Biochemist: One arginine stands out on this target, a bacterial transcriptional activator domain-containing protein from Streptomyces: two acidic residues of our nanobody reach for it. Both chains are numbered sequentially as shown.

Target sequence: MRGRPFSGADLTWAAARIQEMLVRITDVAHTLATWHRTAPRPDLTAARRVVTRGLDIDDSAEILYQDWMLIENQAGNRAGVSAAYETLRTVNQRLEIGMEGETEKVFDTIMSRTAS

Starting nanobody, our first working design: QVQLQESGGGLVQAGGSLRLSCAASGRTNSIFAMGWFRQAPGKEREFVATVEFIPDPTVYADFVKGRFTLSRDNAKNMVYLQMNSLKPEDTAVYYCGADLQDYNLWNEEYYDYWGQGTQVTVSS

This is the structural model for those sequences.
């Protein structure tokens, strides 16, 4: 006697729930990282940790790479800015998706300045 | 270079409202954040509110939370400070600043360009 197979509706519901969870996790990570780096006394170590943990869960969350670049810029770490950008570019290439315009704008604005 | 022009200051009764505007012109593509500081006679310039342009979080000093709202018009490189429930303690010259470095939004030392200031006077 065959058990009941998973239906397309069951798989669709599961995928939608997983996606909703990833969005909420990303929103929390982005909010916390922003809070840490924009505080009167920025805590860039905490901000970086939050971004890293968010990316461990969803390494395609492009907003967290924007946060990462901003954090590394605030730390004076231009190599870290480039590393965050290149990491996202590699992820997007594997996923066959393009880079968002806002991400390019963040990167270009940071890198157009000369560190001194 | 960046030029900043404030407007909207004036005299208002306690409990009243004012809306300050700041227009940025020049090389505005380099701006990370624009915000407002204020300076009362005999006091140091103090942080009021700032918005980052990319991304767009807004931060407020605790003393103005809930009374002031900062907004921006991305297309026009404008920021607006809506000030409600004004108190005599809010009397100051309000300065618009542009931050091109994004190191610390609260610290005036990291703001690269400033407007001339606009006087806000709140009478009791």
């Amino acid at each position: 006697m065959r058990g009941r197979p998973f239906s397309g509706a069951d798989l669709t519901w599961a995928a939608a729930r997983i996606q909703e969870m990833l969005v909420r996790i990303t929103d929390v990570a982005h909010t916390l990282a922003t809070w840490h780096r924009t505080a009167p006394r920025p805590d860039l170590t905490a901000a970086r940790r939050v971004v890293t943990r968010g990316l461990d869960i969803d390494d395609s969350a492009e907003i967290l790479y924007q946060d990462w670049m901003l954090i590394e810029n605030q730390a004076g770490n231009r190599a870290g800015v480039s590393a965050a950008y290149e990491t996202l570019r590699t992820v997007n290439q594997r996923l066959e998706i393009g880079m968002e315009g806002e991400t390019e704008k963040v990167f270009d604005t940071i890198m157009s300045r000369t560190a001194s | 270079q960046v030029q900043l022009q404030e407007s909207g200051g004036g005299l208002v009764q306690a409990g009243g409202s004012l809306r300050l505007s700041c227009a940025a012109s020049g090389r505005t593509n380099s701006i990370f954040a624009m915000g407002w500081f204020r300076q009362a006679p005999g006091k140091e310039r103090e942080f009021v509110a700032t918005v980052e342009f990319i991304p767009d979080p807004t931060v407020y000093a605790d003393f103005v939370k809930g009374r002031f709202t900062l907004s921006r018009d991305n297309a026009k490189n404008m920021v607006y400070l809506q000030m409600n429930s004004l108190k005599p303690e809010d009397t100051a010259v309000y300065y618009c600043g542009a931050d091109l470095q994004d190191y610390n939004l609260w610290n005036e030392e990291y703001y690269d360009y400033w407007g001339q200031g606009t006087q806000v006077t709140v009478s009791s």

Structural biologist: That is the target's Arg37, paired with the binder's Glu52 and Asp102. Around it lie Leu70, Val106 and Thr109, a greasier surface, while the loop at Ala39 and Pro40 meets the binder's Trp106. Structures and outcomes alike are computed, so the binding effects we discuss, however plausible, are only predictions.

Biochemist: The first step joins Tyr103→Arg with Asn104→Val. Tyr103 gives a backbone hydrogen bond to the target's Gln74; the Asn104 side chain bonds to the backbone of Pro40 and packs against Pro42. What happens?

Structural biologist: The pair is far inferior by the score, so the starting nanobody remains the working design. The model finds no reliable placement for either new residue. Valine cannot replace asparagine's side-chain hydrogen bond, which may contribute, but the two mutations aren't separated.

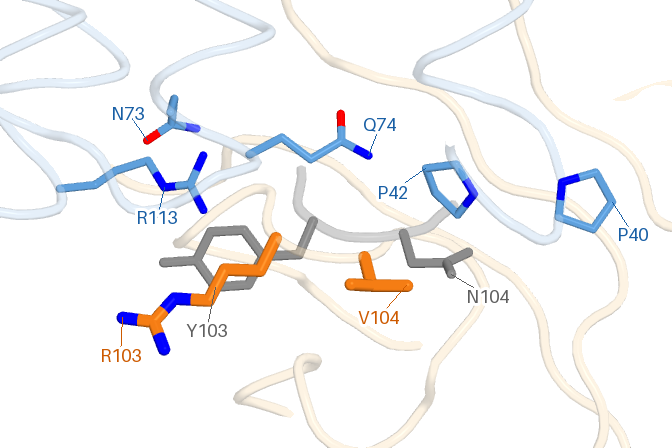
Close-up of Tyr103→Arg and Asn104→Val, with old side chains gray, new ones orange and target residues, including Pro40, Pro42 and Gln74, blue. These views use one predicted model apiece and draw its polar contacts as dashes; the description keeps to bonds found in a majority of the models.

Biochemist: Next come Asp102→Asn and Asn104→Gln. Asp102 forms a salt bridge with Arg37, and Asn104 has the Pro40 and Pro42 contacts just described.

Structural biologist: By the score this version is inferior, and we keep the working design. Asn102 now packs on Gln74, while Gln104 touches Pro42 without the bond to Pro40. The binder's Gln101 also loses its backbone bond to Arg113. Asparagine has no negative charge to offer Arg37, a likely part of the cost.

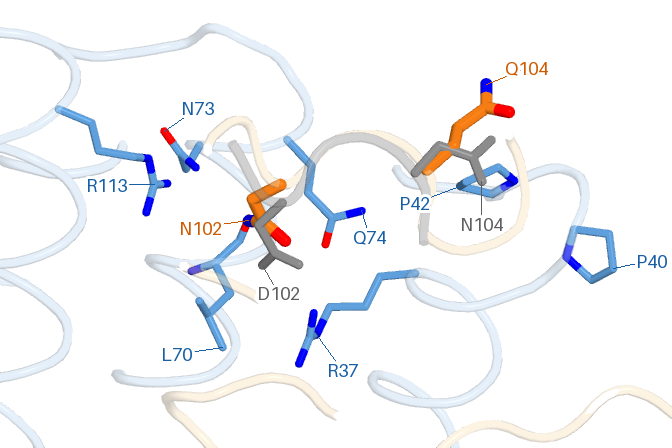
Close-up of Asp102→Asn and Asn104→Gln beside the target's Arg37, Pro40, Pro42 and Gln74.

Biochemist: The other acid is tested alone: Glu52→Tyr. Glu52 makes its own salt bridge with Arg37. Can an aromatic ring stand in?

Structural biologist: It is inferior by the score, leaving the working design as it was. Tyr52 packs on Thr38 instead, and the salt bridge is gone. Since this is a single mutation, the loss belongs to position 52, and the missing negative charge is the likeliest reason.

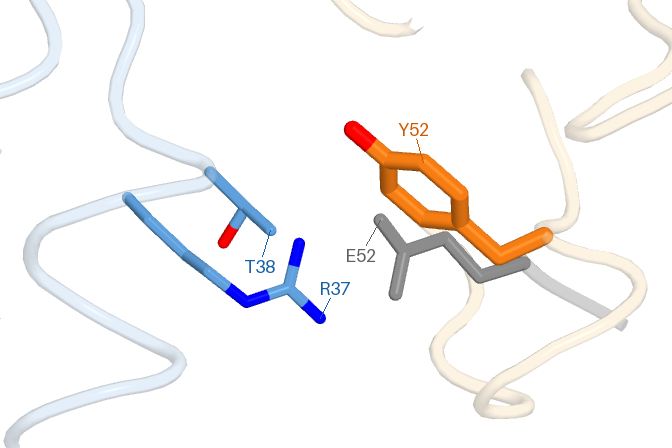
Close-up of Glu52→Tyr near the target's Arg37 and Thr38.

Biochemist: Now Pro57→Met with Asn104→Met. Pro57 packs on the target's Thr34, and Asn104 still holds the backbone of Pro40.

Structural biologist: This double mutant is, by the score, far inferior; the working design stands. Neither methionine gets a trustworthy position. Methionine at 104 cannot supply asparagine's hydrogen bond, which may matter, though the share due to position 57 is unknown.

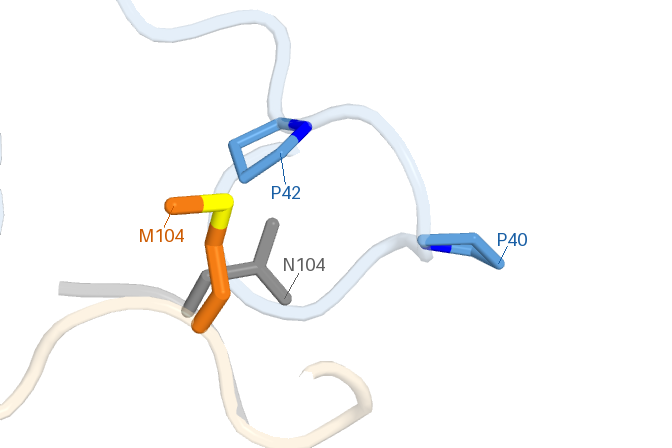
Asn104→Met laid onto the earlier design's pose, near the target's Pro40 and Pro42.

Biochemist: What about Val59→Thr plus Tyr103→Asp? Val59 only grazes Thr38, and Tyr103 has its backbone bond to Gln74.

Structural biologist: Far inferior by the score, so nothing is carried forward. Again the interface is not placed with confidence. Position 103 has now received a positive and a negative charge, each with a partner mutation; perhaps a charged side chain suits this spot poorly.

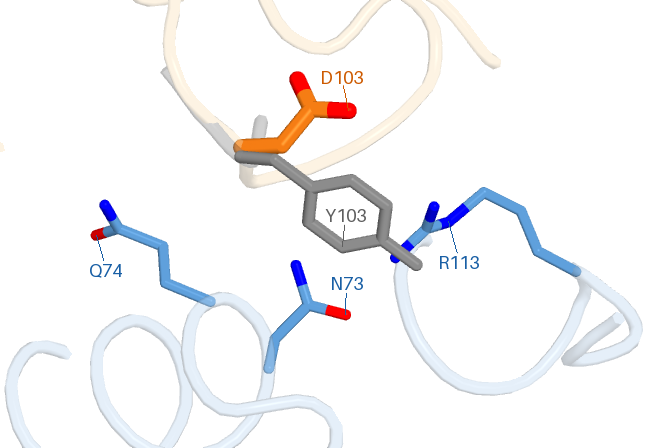
Tyr103→Asp laid onto the earlier design's pose, near the target's Asn73, Gln74 and Arg113.

Biochemist: Pro55→Ile comes by itself. Pro55 packs on Leu70 of the target.

Structural biologist: This one is neither superior nor inferior by the score, and the working design is retained. Ile55 keeps Leu70 and adds Gln66. Elsewhere, Ile54 trades Lys105 for Thr109, Phe32 leaves Arg113, and Leu100 loses a backbone bond to Arg113. Gains and losses may roughly cancel.

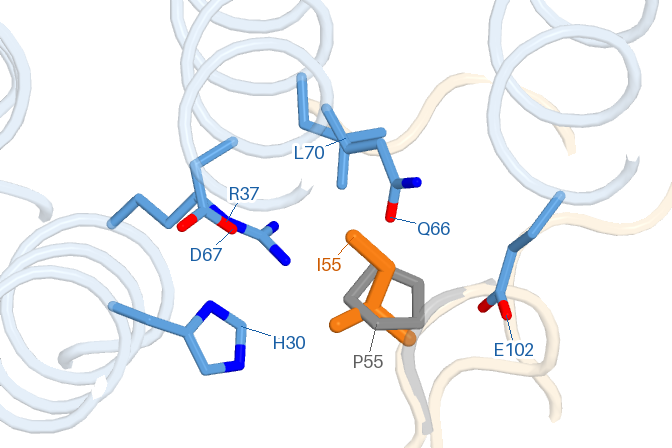
Close-up of Pro55→Ile around the target's Gln66 and Leu70.

Biochemist: The following step combines Ile54→Leu and Pro57→Val. Ile54 packs on Lys105 and Val106, Pro57 on Thr34.

Structural biologist: The combination is far superior by the score and becomes the working design. Leu54 keeps both contacts and adds Glu102; Val57 still packs on Thr34. Pro55 also reaches His30, although Phe32 lets go of Arg113. Leucine's different shape may fit the patch better, but we can't divide the gain between the two mutations.

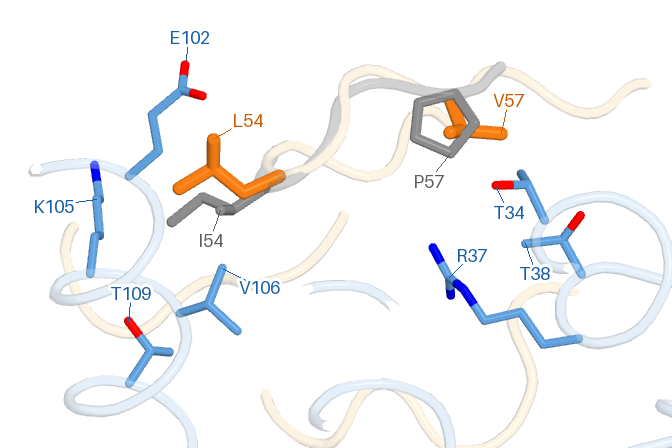
Close-up of Ile54→Leu and Pro57→Val near the target's Thr34, Lys105 and Val106.

Biochemist: Two aromatic residues change on that design: Phe32→His and Tyr103→Trp. Phe32 packs on Thr109 and Ile110; Tyr103 packs on Asn73 and keeps its backbone bond to Gln74.

Structural biologist: By the score the result is far inferior, so both are dropped. His32 hydrogen-bonds to and packs on Arg113 but leaves Thr109 and Ile110. Trp103 retains the backbone bond and shifts its packing to Gly76. Histidine is more polar than phenylalanine, which may suit Ile110 less well.

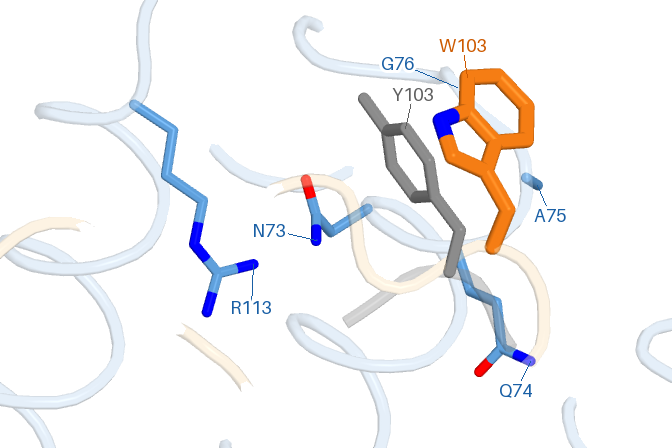
Close-up of Tyr103→Trp near the target's Asn73, Gln74 and Gly76.

Biochemist: Consider Met34→Ile with Pro55→Gln. Met34 has no steady contact with the target, while Pro55 packs on His30 and Leu70.

Structural biologist: That pair is superior by the score, and it is the new working design. Gln55 hydrogen-bonds to Arg37 and Asp67 and still packs on Leu70, giving up His30. Ile34 touches nothing on the target. Glutamine's polar end is a plausible source of the gain, but Met34→Ile could help indirectly.

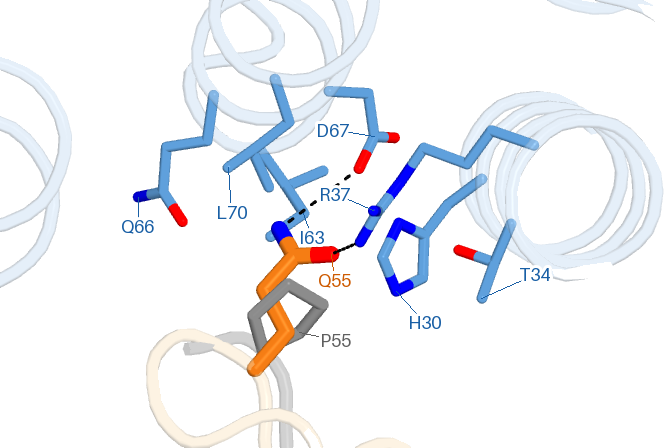
Close-up of Pro55→Gln near the target's Arg37, Asp67 and Leu70.

Biochemist: Phe53→Leu is a single mutation at a residue without steady target contact. Does it register at all?

Structural biologist: It does: the mutant is superior by the score, and we carry it forward. Leu53 makes no steady contact either. The one gain is a hydrogen bond from Gln55 to Gln66, so the effect may be indirect; the contacts don't fully explain it.

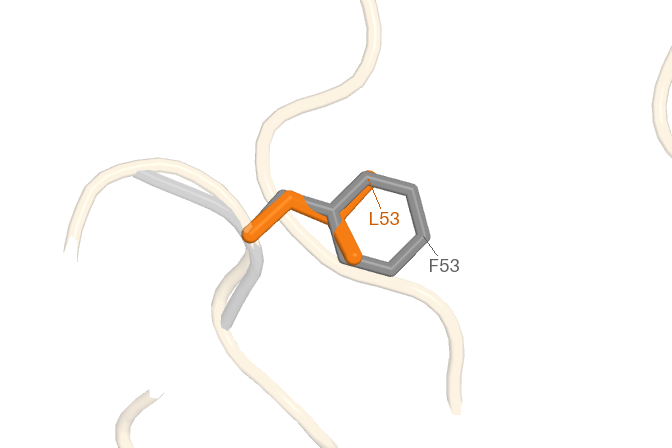
Close-up of Phe53→Leu, with no target residue close enough to be drawn.

Biochemist: Then Phe32→Ile and Leu54→Glu together. Phe32 packs on Thr109, Ile110 and Arg113; Leu54 on Lys105, Val106 and Thr109.

Structural biologist: Far inferior, by the score, and the working design holds. No dependable interface emerges. Glutamate might seem a partner for Lys105, but its charge sits poorly beside Val106, a possible reason. Phe32→Ile may share the blame.

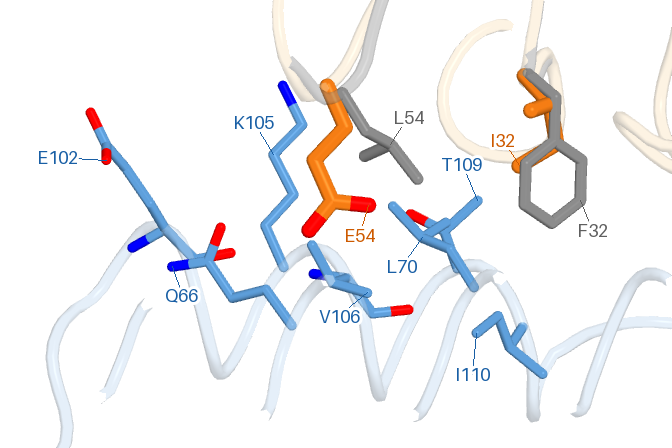
Leu54→Glu and Phe32→Ile laid onto the earlier design's pose, near the target's Lys105, Val106, Thr109 and Ile110.

Biochemist: Phe32→Leu is paired with Asn104→Gly. Phe32 has the same three contacts, and Asn104 bonds to the backbone of Pro40.

Structural biologist: The score makes this far inferior, and neither mutation is kept. Leu32 holds only Thr109, and Gly104 merely brushes Gln74. Glycine has no side chain to form the lost bond, while leucine is smaller than phenylalanine; both losses may count.

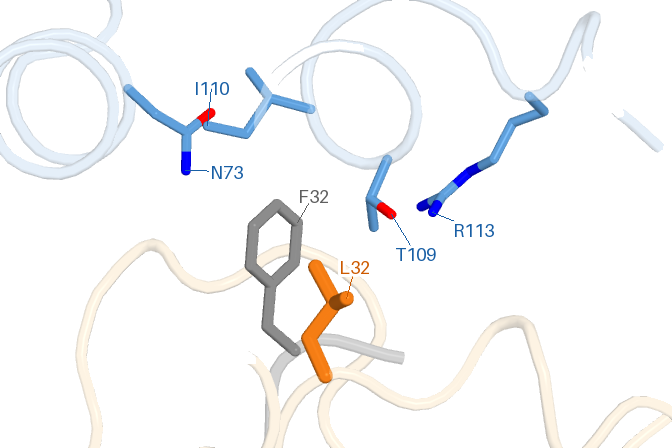
Close-up of Phe32→Leu near the target's Thr109, Ile110 and Arg113.

Biochemist: Gln55→Lys arrives with Val59→Thr. Gln55 hydrogen-bonds to Arg37, Gln66 and Asp67 and packs on Leu70; Val59 barely reaches Thr38.

Structural biologist: It proves far inferior by the score, so we stay with the working design. Lys55 keeps Gln66 and Leu70 but loses Arg37 and Asp67, and Thr59 has no steady contact. A positive charge near Arg37 is probably unwelcome, though the partner mutation clouds the verdict.

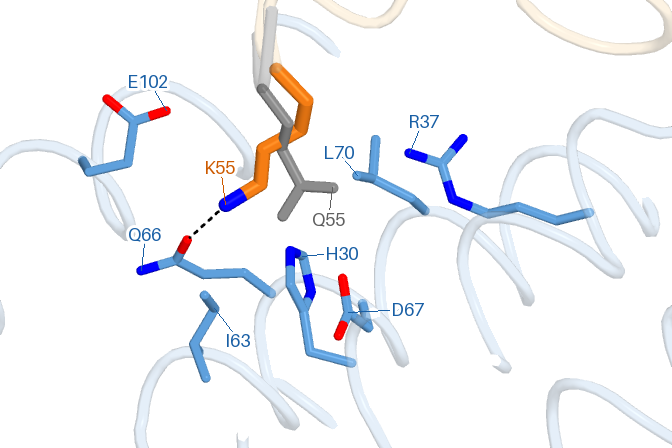
Close-up of Gln55→Lys near the target's Arg37, Gln66, Asp67 and Leu70.

Biochemist: Phe32→Leu returns, now with Gln55→Gly. Both old residues have the contacts already given.

Structural biologist: Inferior by the score, this pair is set aside. Leu32 packs only on Arg113, and Gly55 barely meets Arg37 and Leu70. Leu54 gains Leu70 and Ile110 but loses Lys105, and Asp102 loses its salt bridge with Arg37. Glycine cannot offer glutamine's side-chain bonds, a likely contribution.

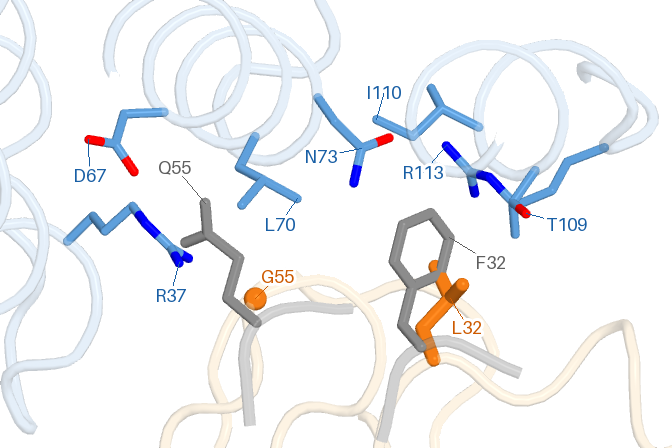
Close-up of Gln55→Gly and Phe32→Leu near the target's Arg37, Leu70 and Arg113.

Biochemist: Would more bulk help? Phe32→Trp joins Leu100→Tyr; Leu100 barely touches Arg113.

Structural biologist: By the score it is far inferior, and the working design is unchanged. Trp32 actually touches more, adding Leu70 and Asn73, and Tyr100 gains a backbone bond to Arg113. Yet Asp102 loses its salt bridge with Arg37, and Gln101 its backbone bond to Asn73. The extra bulk may disturb these neighbors.

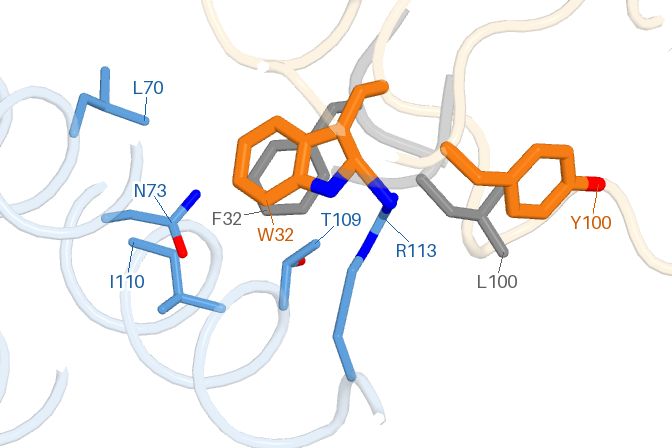
Close-up of Phe32→Trp and Leu100→Tyr near the target's Leu70, Asn73, Ile110 and Arg113.

Biochemist: Gln55→Pro restores the original residue there, alongside Trp106→Arg. Trp106 bonds through its side chain to the backbone of Thr38 and packs on Ala39 and Pro40.

Structural biologist: This step is far inferior by the score; both mutations are rejected. Pro55 keeps Leu70 but no hydrogen bonds. Arg106 retains the Thr38 bond and Pro40, losing Ala39. Leu54 also drops Val106 and Thr109. Losing glutamine's polar group and tryptophan's broad ring may both hurt.

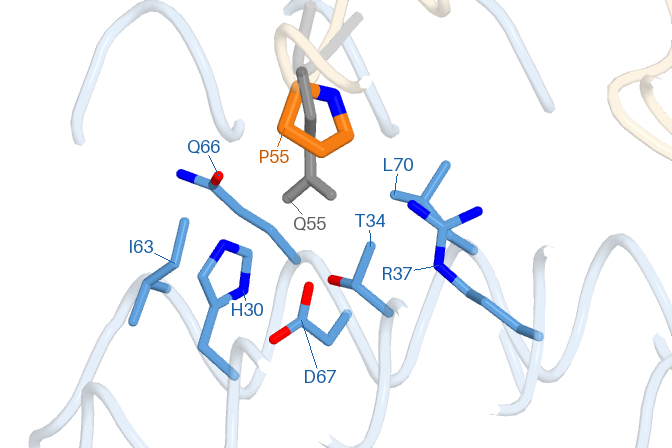
Close-up of Gln55→Pro near the target's Arg37, Gln66, Asp67 and Leu70.

Biochemist: Phe32→Ser and Gln55→Trp shrink one side chain and enlarge the other. How do they fare?

Structural biologist: Together they are far inferior by the score, so the working design continues. Ser32 has no steady contact. Trp55 packs on His30, Ile63 and Gln66 but forms none of glutamine's hydrogen bonds. Serine is probably too small and polar to replace phenylalanine's packing.

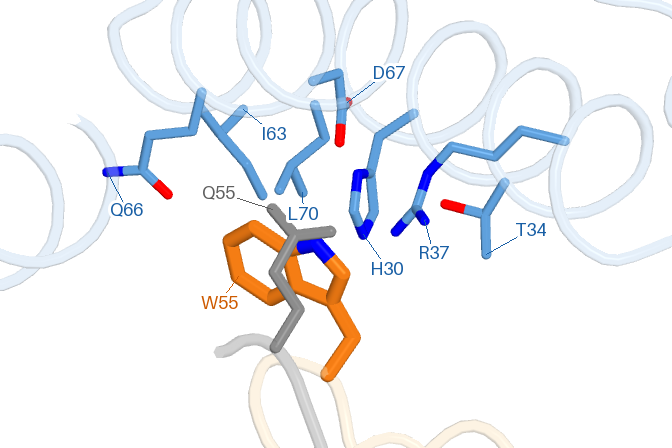
Close-up of Gln55→Trp near the target's His30, Ile63 and Gln66.

Biochemist: Leu54→Pro stands alone. Leu54 packs on Lys105, Val106 and Thr109.

Structural biologist: The mutant is inferior by the score, and leucine stays. Pro54 keeps only Val106, Val57 loses Thr38, and the binder's Arg72 comes near Lys105, placing like charges together. Reduced packing is the likely main cost.

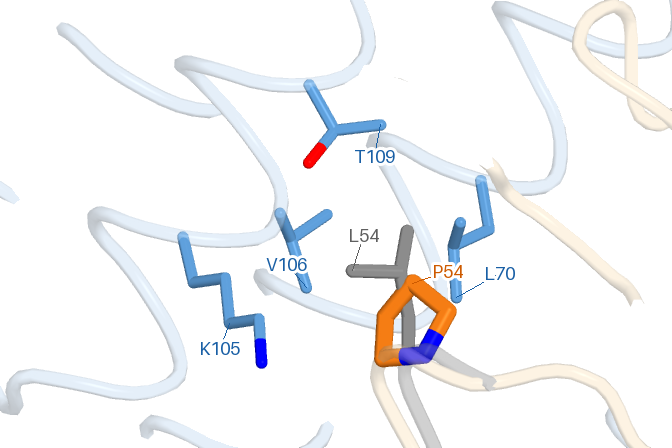
Close-up of Leu54→Pro near the target's Lys105, Val106 and Thr109.

Biochemist: Which design is best overall?

Structural biologist: The one carrying Met34→Ile, Phe53→Leu, Ile54→Leu, Pro55→Gln and Pro57→Val. It is far superior to the start by the score, and its predicted interface is confident.

Final nanobody: QVQLQESGGGLVQAGGSLRLSCAASGRTNSIFAIGWFRQAPGKEREFVATVELLQDVTVYADFVKGRFTLSRDNAKNMVYLQMNSLKPEDTAVYYCGADLQDYNLWNEEYYDYWGQGTQVTVSS

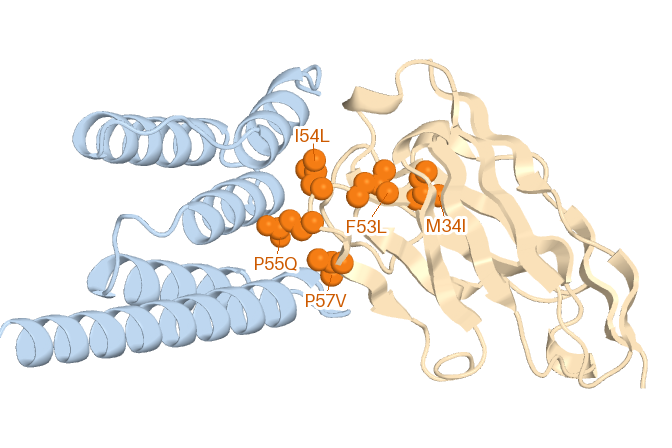
The whole final complex, with the target pale blue, the binder pale orange and the side chains that differ from the start as orange spheres.

Biochemist: So what does this target want from a binder?

Structural biologist: The predictions favor acids facing Arg37: Glu52, tested alone, and Asp102, tested only with a partner. They favor leucine at 54, against Lys105, Val106 and Thr109; proline there is inferior alone, and glutamate fails in a pair. At 55, glutamine best combines hydrogen bonds to Arg37, Gln66 and Asp67 with packing on Leu70. Isoleucine merely matched the original proline, while lysine, glycine, proline and tryptophan fell short of glutamine in pairs.

Biochemist: And the remaining positions?

Structural biologist: Keep Phe32 for Thr109, Ile110 and Arg113, Asn104 for the backbone of Pro40, and Trp106 for Thr38 through Pro40. Every replacement tried at these three lost, but always in company, so their individual costs are uncertain. The same caution covers Tyr103, where arginine, aspartate and tryptophan all failed. Valine at 57 suits Thr34 and Thr38, though its gain came with Leu54. Leucine at 53 helps without touching the target. Avoid removing the acids at Arg37, putting a positive charge at 55, or trading Leu54's packing for charge or proline.